User: The target is a nuclear transport factor 2 family protein from Actinomadura.

Target sequence: MTADNKSIVQRALAELLQTGSVDALEPLLSDDFLHHRPDSTSKTKAEWLAAVQSALTPLAGMQVEIEHLLADGDHVVMHSRRRLPDGGPETAVIDIWRIDGGLIAECWETIEPAAQAAANLTWWEPVR

Starting nanobody, numbered sequentially: EVQLVESGGGLVQAGGSLRLSCVASGITLGRGLMAWYRQPPGNERDWVATISNKHTSYADSVKGRFTVSRDNAKNTLYLQMNSLEPEDTATYYCWDNKENIWGQGTLVTVSS

Here is the predicted structure of the unmutated complex.
């Protein structure tokens, strides 16, 4: 069960990167899929797929390394590092995926660019 | 020039084993995301297995029978295929995320 859930997430990632198209993702998501960001905003399936498709062009050549992949019940946590080619930006990403009936039903995504990591240690201070 | 070259395919009887190799040149494989795919005759490529860092995953149809691994000293990705079945007959391709490139493929035919 949990091993199957890890494979669903890893397949989704590989298919997206290999094809450069959200067509590989659409059948893996439930109809009621929601994607949540730390600012309390959420996107529906259609909104999220559109956002991902738009991002694939500027992210062309993005390299992904999975640092940790954990599963507990119907949730999968993927900790990855992502880099753009030719000395481009790097970021850490935490994705928490909820799987329901073999489909990806929900995601909570936190992204921390490497360039911002030190400044973020003082998150209680106002941004100037 | 960046290339991936698969080898190790051939004709094997059902129940047999093969080990496929994917040798990279012009790039260093490292810990990056790579995958094996297969394309049965007259069909689309199907995902088989993925490796990133130490994390591996497999299609349900091959789980428990196939193992993906990587040897960075030899700059080579492997697919160990055990308990082969006729439905495993396909051309097998390796893919690399870093350069988004494919190998030329190696044919595996499983008889009877």

Reply: All the structures and binding outcomes discussed here come from computation rather than experiment.

User: Does the L33S mutant hold on to the target more tightly?

Reply: Seemingly not; its predicted grip loosens sharply. Leu33, in the binder's CDR1, rests against Leu13 on a target helix. Serine gives that up and hydrogen-bonds to the backbone of the target's Val64, which appears to be poor compensation for uncovering a hydrophobic surface. The starting sequence remains the working design.

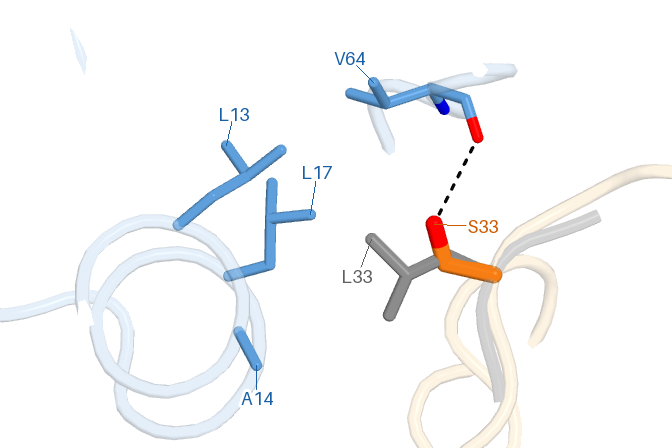
L33S near target Leu13, Ala14, Leu17 and Val64, with the old side chain gray, the new one orange and target residues blue. Dashes in these pictures mark polar contacts in a single prediction; a bond that most other predictions lack is treated as absent in the text.

User: Is the CDR2 pair S52A and T56E harmful or helpful to the complex?

Reply: Harmful, by prediction, so the pair is dropped. Ala52 still touches the target's Ile66 but lacks the hydroxyl that bonded to its backbone. Thr56 had a backbone hydrogen bond to the target's Gln10, which Glu56 only grazes, and the binder's His55 loses its bond to the Glu67 backbone. These losses probably matter, though the blame cannot be divided between the substitutions.

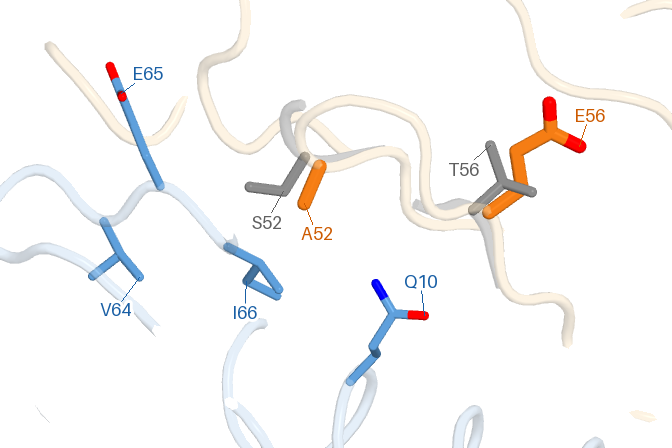
S52A and T56E with target Gln10, Val64, Glu65 and Ile66.

User: Judge the W95N mutant: does binding drop?

Reply: Yes, predicted binding drops, and Trp95 stays. This CDR3 tryptophan covers the target's Leu17 and Gln18, whereas asparagine hardly reaches Gln18. The binder's Asn97 picks up Leu17 but loses its bond to Val64, and framework Tyr37 loses one to Glu15. A small polar group seems unable to replace a broad ring against this helix.

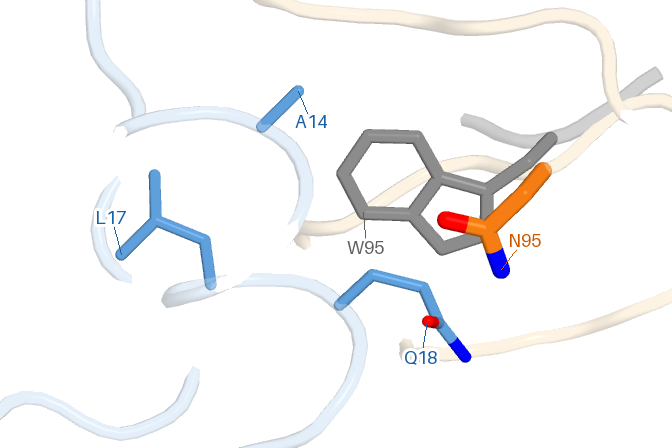
W95N beside target Ala14, Leu17 and Gln18.

User: Which direction does binding move with N97A?

Reply: Downward in the model, so the working design is unchanged. Asn97 in CDR3 hydrogen-bonds to the target backbone at Met62 and Val64. Alanine's methyl group can do neither and merely brushes Leu17 and Met62. The binder's Ser52 gains a bond to Val64, but that apparently does not replace the lost anchor.

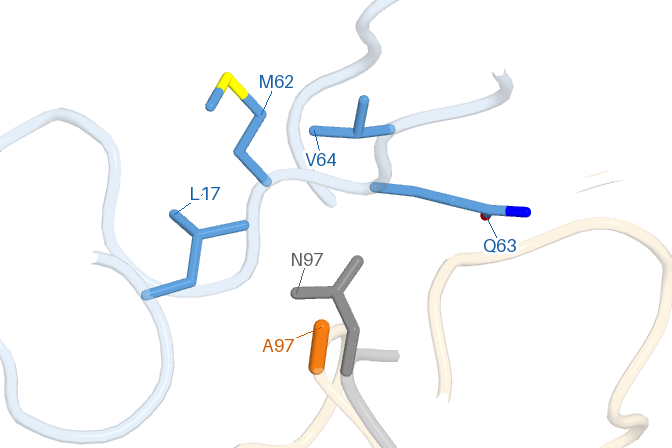
N97A with target Leu17, Met62, Gln63 and Val64.

User: Would the S52N mutant bind less well than the working design?

Reply: No, it is predicted to bind better, and S52N joins the working design. Serine bonded to the target's Ile66 backbone. The longer asparagine bonds to the backbone of both Val64 and Ile66 and lies against Glu65 and Ile66. An amide can both donate and accept hydrogen bonds, which likely suits this exposed strand edge. Meanwhile, the binder's Asn97 releases Val64, and Leu33 shifts from Leu13 toward Leu17.

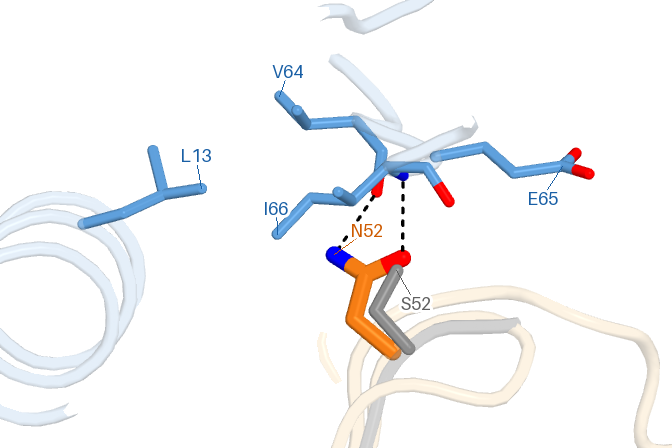
S52N with target Leu13, Val64, Glu65 and Ile66.

User: Could Y58T together with K98H cost the binder some grip?

Reply: No, the computed grip stays about as before, and neither is adopted. Position 58 in CDR2 only skims the target's Ser7 as either tyrosine or threonine. In CDR3, His98 leans on the target's Gln63 just as Lys98 did. The preserved contacts fit the flat result.

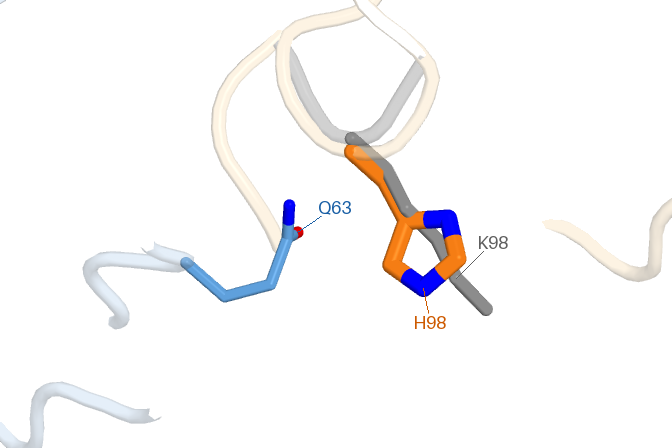
K98H next to target Gln63.

User: Does the L33F mutant hold on more tightly?

Reply: Seemingly yes; predicted binding improves, and the working design takes on Phe33. Leucine was touching the target's Ala14 and Leu17. The ring keeps both and adds Leu13, Val64 and Ile66, plausibly filling a hydrophobic patch between helix and strand. The binder's Tyr37 and Asn100 also gain hydrogen bonds to Gln18, although a few contacts fade, including Trp95 against Leu17.

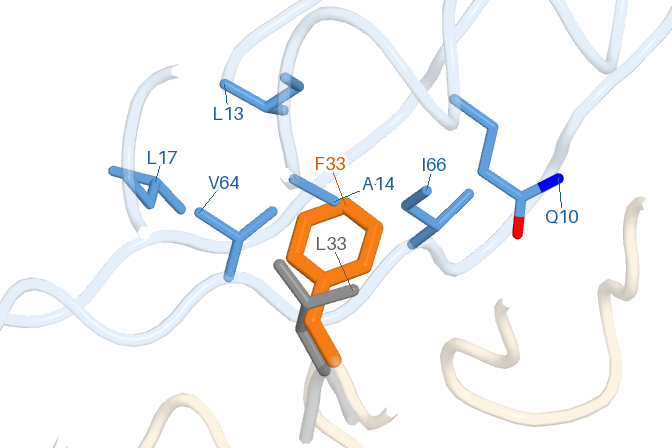
L33F among target Gln10, Leu13, Ala14, Leu17, Val64 and Ile66.

User: Is H55L harmful or helpful?

Reply: Harmful in the prediction, so His55 is retained. This CDR2 histidine bonds to the target backbone at Ile66 and Glu67 while resting on Ile66, His68 and Leu69. Leucine keeps only the nonpolar contacts with Ile66 and Leu69, and the binder's Tyr37 loses its bond to Gln18. The site seems to want a side chain that can hydrogen-bond as well as pack.

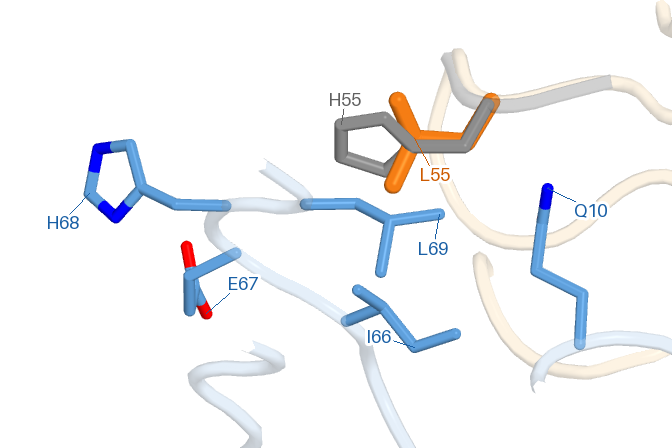
H55L with target Gln10, Ile66, Glu67, His68 and Leu69.

User: Judge T50I combined with T56E: does binding drop?

Reply: No, predicted binding climbs, and both enter the working design. In CDR2, Thr50 scarcely met the target's Ala14, while isoleucine nestles against Gln10, Arg11 and Ala14. Position 56 only grazes Gln10 before and after. The binder's Phe33 and His55 also gain contacts with Gln10, and Ser57 bonds to Ser7. Better coverage of the helix by Ile50 is a plausible explanation, but neither substitution is tested alone.

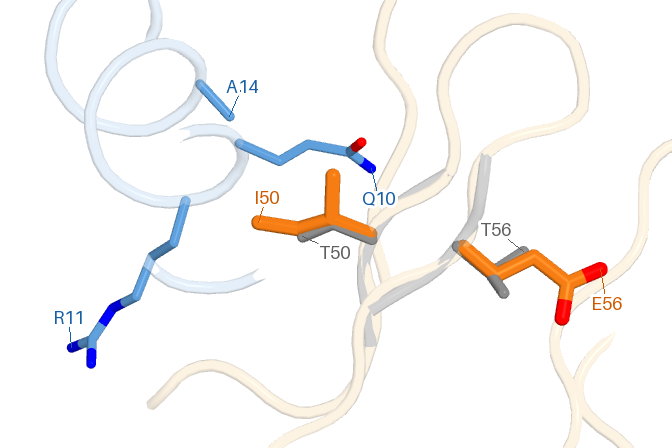
T50I and T56E with target Gln10, Arg11 and Ala14.

User: Which way does binding move with the reversion F33L?

Reply: Downward, according to the model, so Phe33 stays. The ring spans the target's Gln10, Leu13, Ala14, Leu17, Val64 and Ile66, and leucine retains only Ala14. The binder's Tyr37, His55 and Asn97 each lose a hydrogen bond too. This supports the idea that the ring fills the patch and helps seat the surrounding residues.

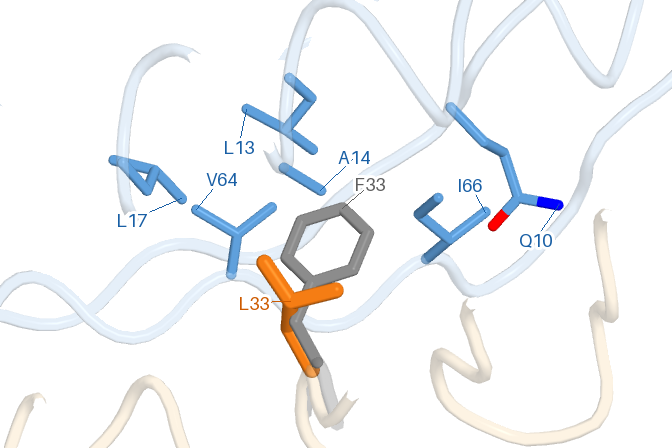
F33L among target Gln10, Leu13, Ala14, Leu17, Val64 and Ile66.

User: Would the N52Y mutant bind less well than the working design?

Reply: Yes, it is expected to bind far less well, and it is discarded. Asn52 fits against the target strand with backbone bonds to Val64 and Ile66. With tyrosine, the model finds no reliable bound arrangement, so there are no new contacts to interpret. The ring may be too bulky here, and it cannot reproduce the amide's bonding.

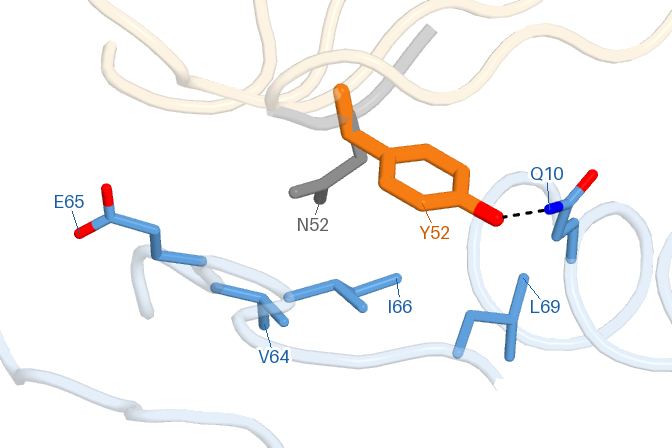
N52Y with target Gln10, Val64, Glu65, Ile66 and Leu69.

User: Could F33L together with I51M cost some grip?

Reply: Yes, the modelled grip loosens, and the working design stands. Leu33 again touches only the target's Ala14. In CDR2, Ile51 had just a glancing contact with Gln10, and methionine makes no lasting one. Since F33L alone already weakens predicted binding, losing the ring probably suffices to explain this, and Met51 offers no rescue.

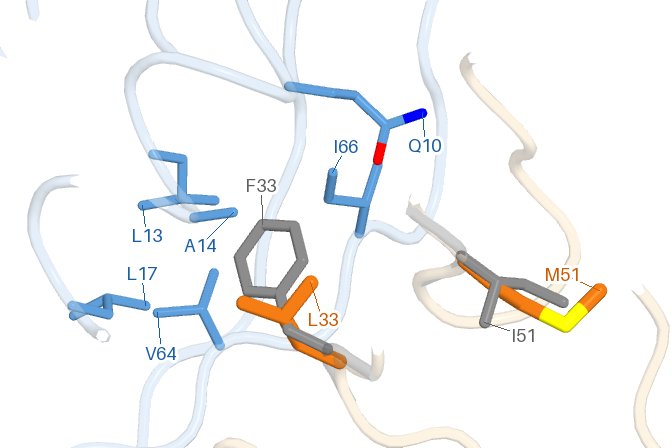
F33L and I51M with target Gln10, Leu13, Ala14, Leu17, Val64 and Ile66.

User: Does the mutant with I50S and H55L hold on more tightly?

Reply: Seemingly not; its predicted grip is much looser, and both are left behind. Ser50 gives up the target's Gln10 and Arg11 and hardly reaches Ala14. Leu55 loses histidine's hydrogen bonds and touches only Ile66. The binder's Phe33 also slips off Gln10, Val64 and Ile66. H55L alone was a milder setback in an earlier design, which suggests, without establishing, that shrinking position 50 adds to the damage.

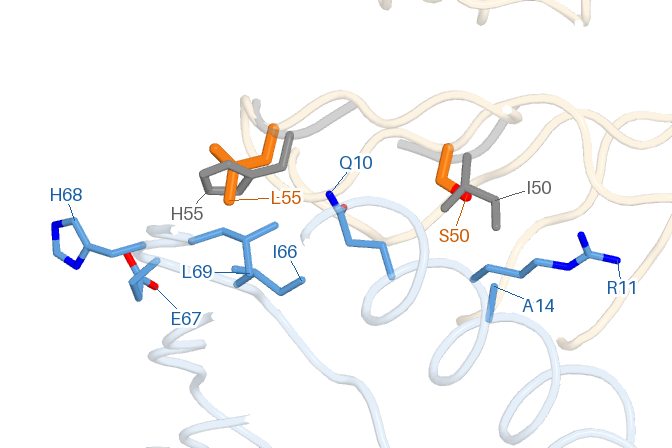
I50S and H55L with target Gln10, Arg11, Ala14, Ile66, His68 and Leu69.

User: Is I51P with Y58H harmful or helpful?

Reply: Very harmful, as computed, so neither is kept. Pro51 loses isoleucine's faint contact with the target's Gln10, while His58 gains a backbone bond to Ser7, which tyrosine only skimmed. Elsewhere, the binder's Ile50 loses Arg11, Phe33 loses Gln10 and Tyr37 loses its bond to Gln18. Proline restricts the backbone and lacks an amide hydrogen, so it may distort CDR2, though the pair does not isolate its effect.

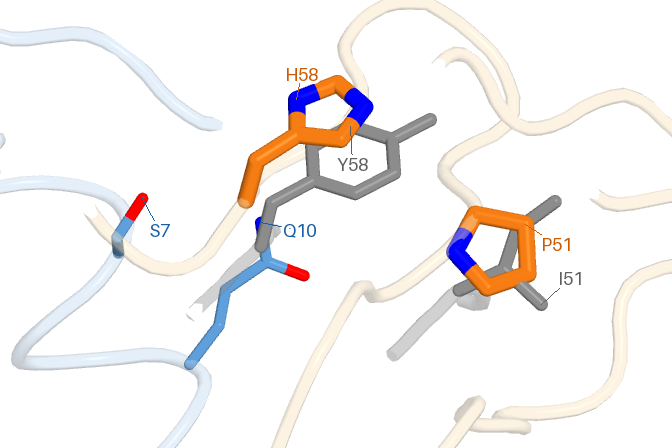
I51P and Y58H near target Ser7 and Gln10.

User: Judge the Y58R mutant: does binding drop?

Reply: No, predicted binding holds roughly steady, and the working design keeps Tyr58. Arginine, like tyrosine, makes only marginal contact with the target's Ser7. Its positive charge finds no partner on the target, as might be expected at the fringe of the interface.

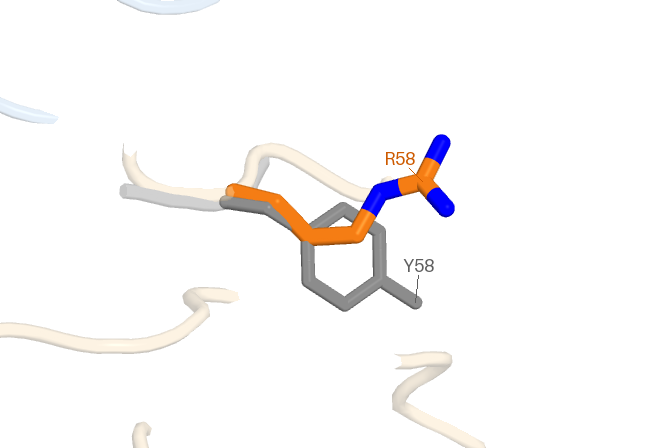
Y58R, with no target residue close enough to be drawn.

User: Which direction does binding move with I50L and N52A?

Reply: Steeply downward in the prediction, so the pair is rejected. Leu50 keeps the target's Gln10 but loses Arg11 and Ala14, hinting that branching matters as well as hydrophobicity. Ala52 still touches Ile66 but forfeits both of asparagine's backbone bonds, and the binder's His55 loses its bond to Ile66 too. The hold on helix and strand seems to weaken at once, and either substitution could dominate.

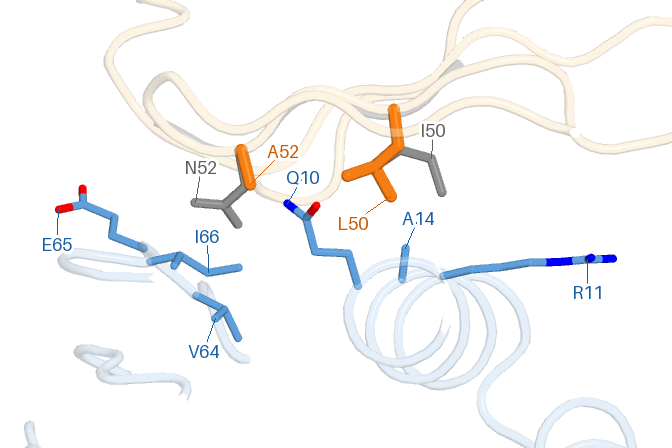
I50L and N52A with target Gln10, Arg11, Ala14, Val64, Glu65 and Ile66.

User: Would the N52F mutant bind less well than the working design?

Reply: Yes, far less well by prediction, so Asn52 remains. Phe52 trades the backbone hydrogen bonds for contacts with the target's Leu13, Ala14, Leu17, Val64 and Ile66. The binder's Phe33 already occupies that patch, and it now loses Gln10, Leu13 and Val64. The two rings appear to compete for one space while the strand edge loses a bonding partner.

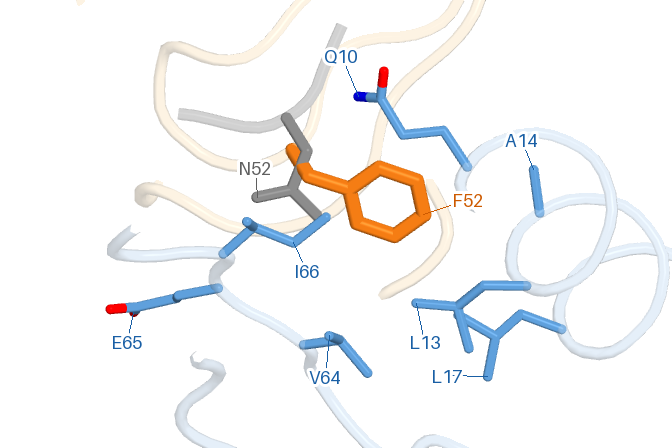
N52F among target Gln10, Leu13, Ala14, Leu17, Val64, Glu65 and Ile66.

User: Which design comes out best overall?

Reply: The one carrying L33F, T50I, S52N and T56E. It is predicted to bind far better than the start, with a confidently modelled interface.

Its sequence is: EVQLVESGGGLVQAGGSLRLSCVASGITLGRGFMAWYRQPPGNERDWVAIINNKHESYADSVKGRFTVSRDNAKNTLYLQMNSLEPEDTATYYCWDNKENIWGQGTLVTVSS

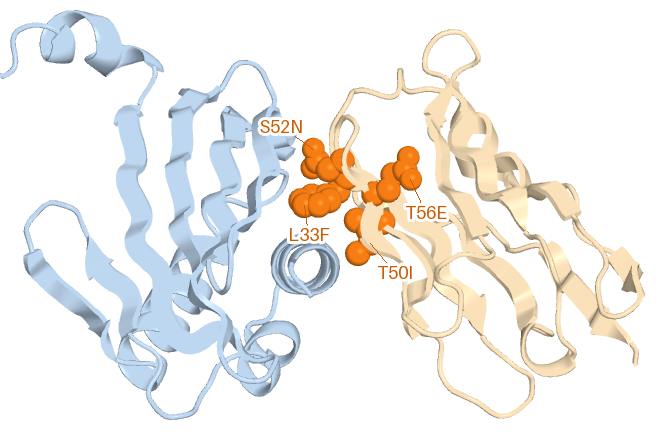
The whole final complex, with the target pale blue, the binder pale orange and side chains that differ from the start as orange spheres.

User: What does this target want from a binder?

Reply: The predictions favor hydrophobic cover for its helix and hydrogen-bonding partners for the neighboring strand. On the binder, that means phenylalanine at 33 to fill the patch formed by the target's Leu13, Ala14, Leu17, Val64 and Ile66, and a broad tryptophan at 95 against Gln18. Isoleucine at 50 appears to suit Gln10, Arg11 and Ala14, although that evidence comes only from paired substitutions.

Along the target backbone from Met62 to Ile66, they favor polar side chains that fit closely: the binder's Asn52, His55 and Asn97. Position 58 looks tolerant, 98 seems to accept histidine, and Glu56 has no demonstrated benefit of its own.

They argue against smaller residues at 33 or 95, aromatic rings at 52, nonpolar replacements for the backbone-bonding residues, and probably proline at 51. Extra bulk seems useful where it fills vacant space, and costly where it crowds a neighbor or removes a hydrogen bond to the strand.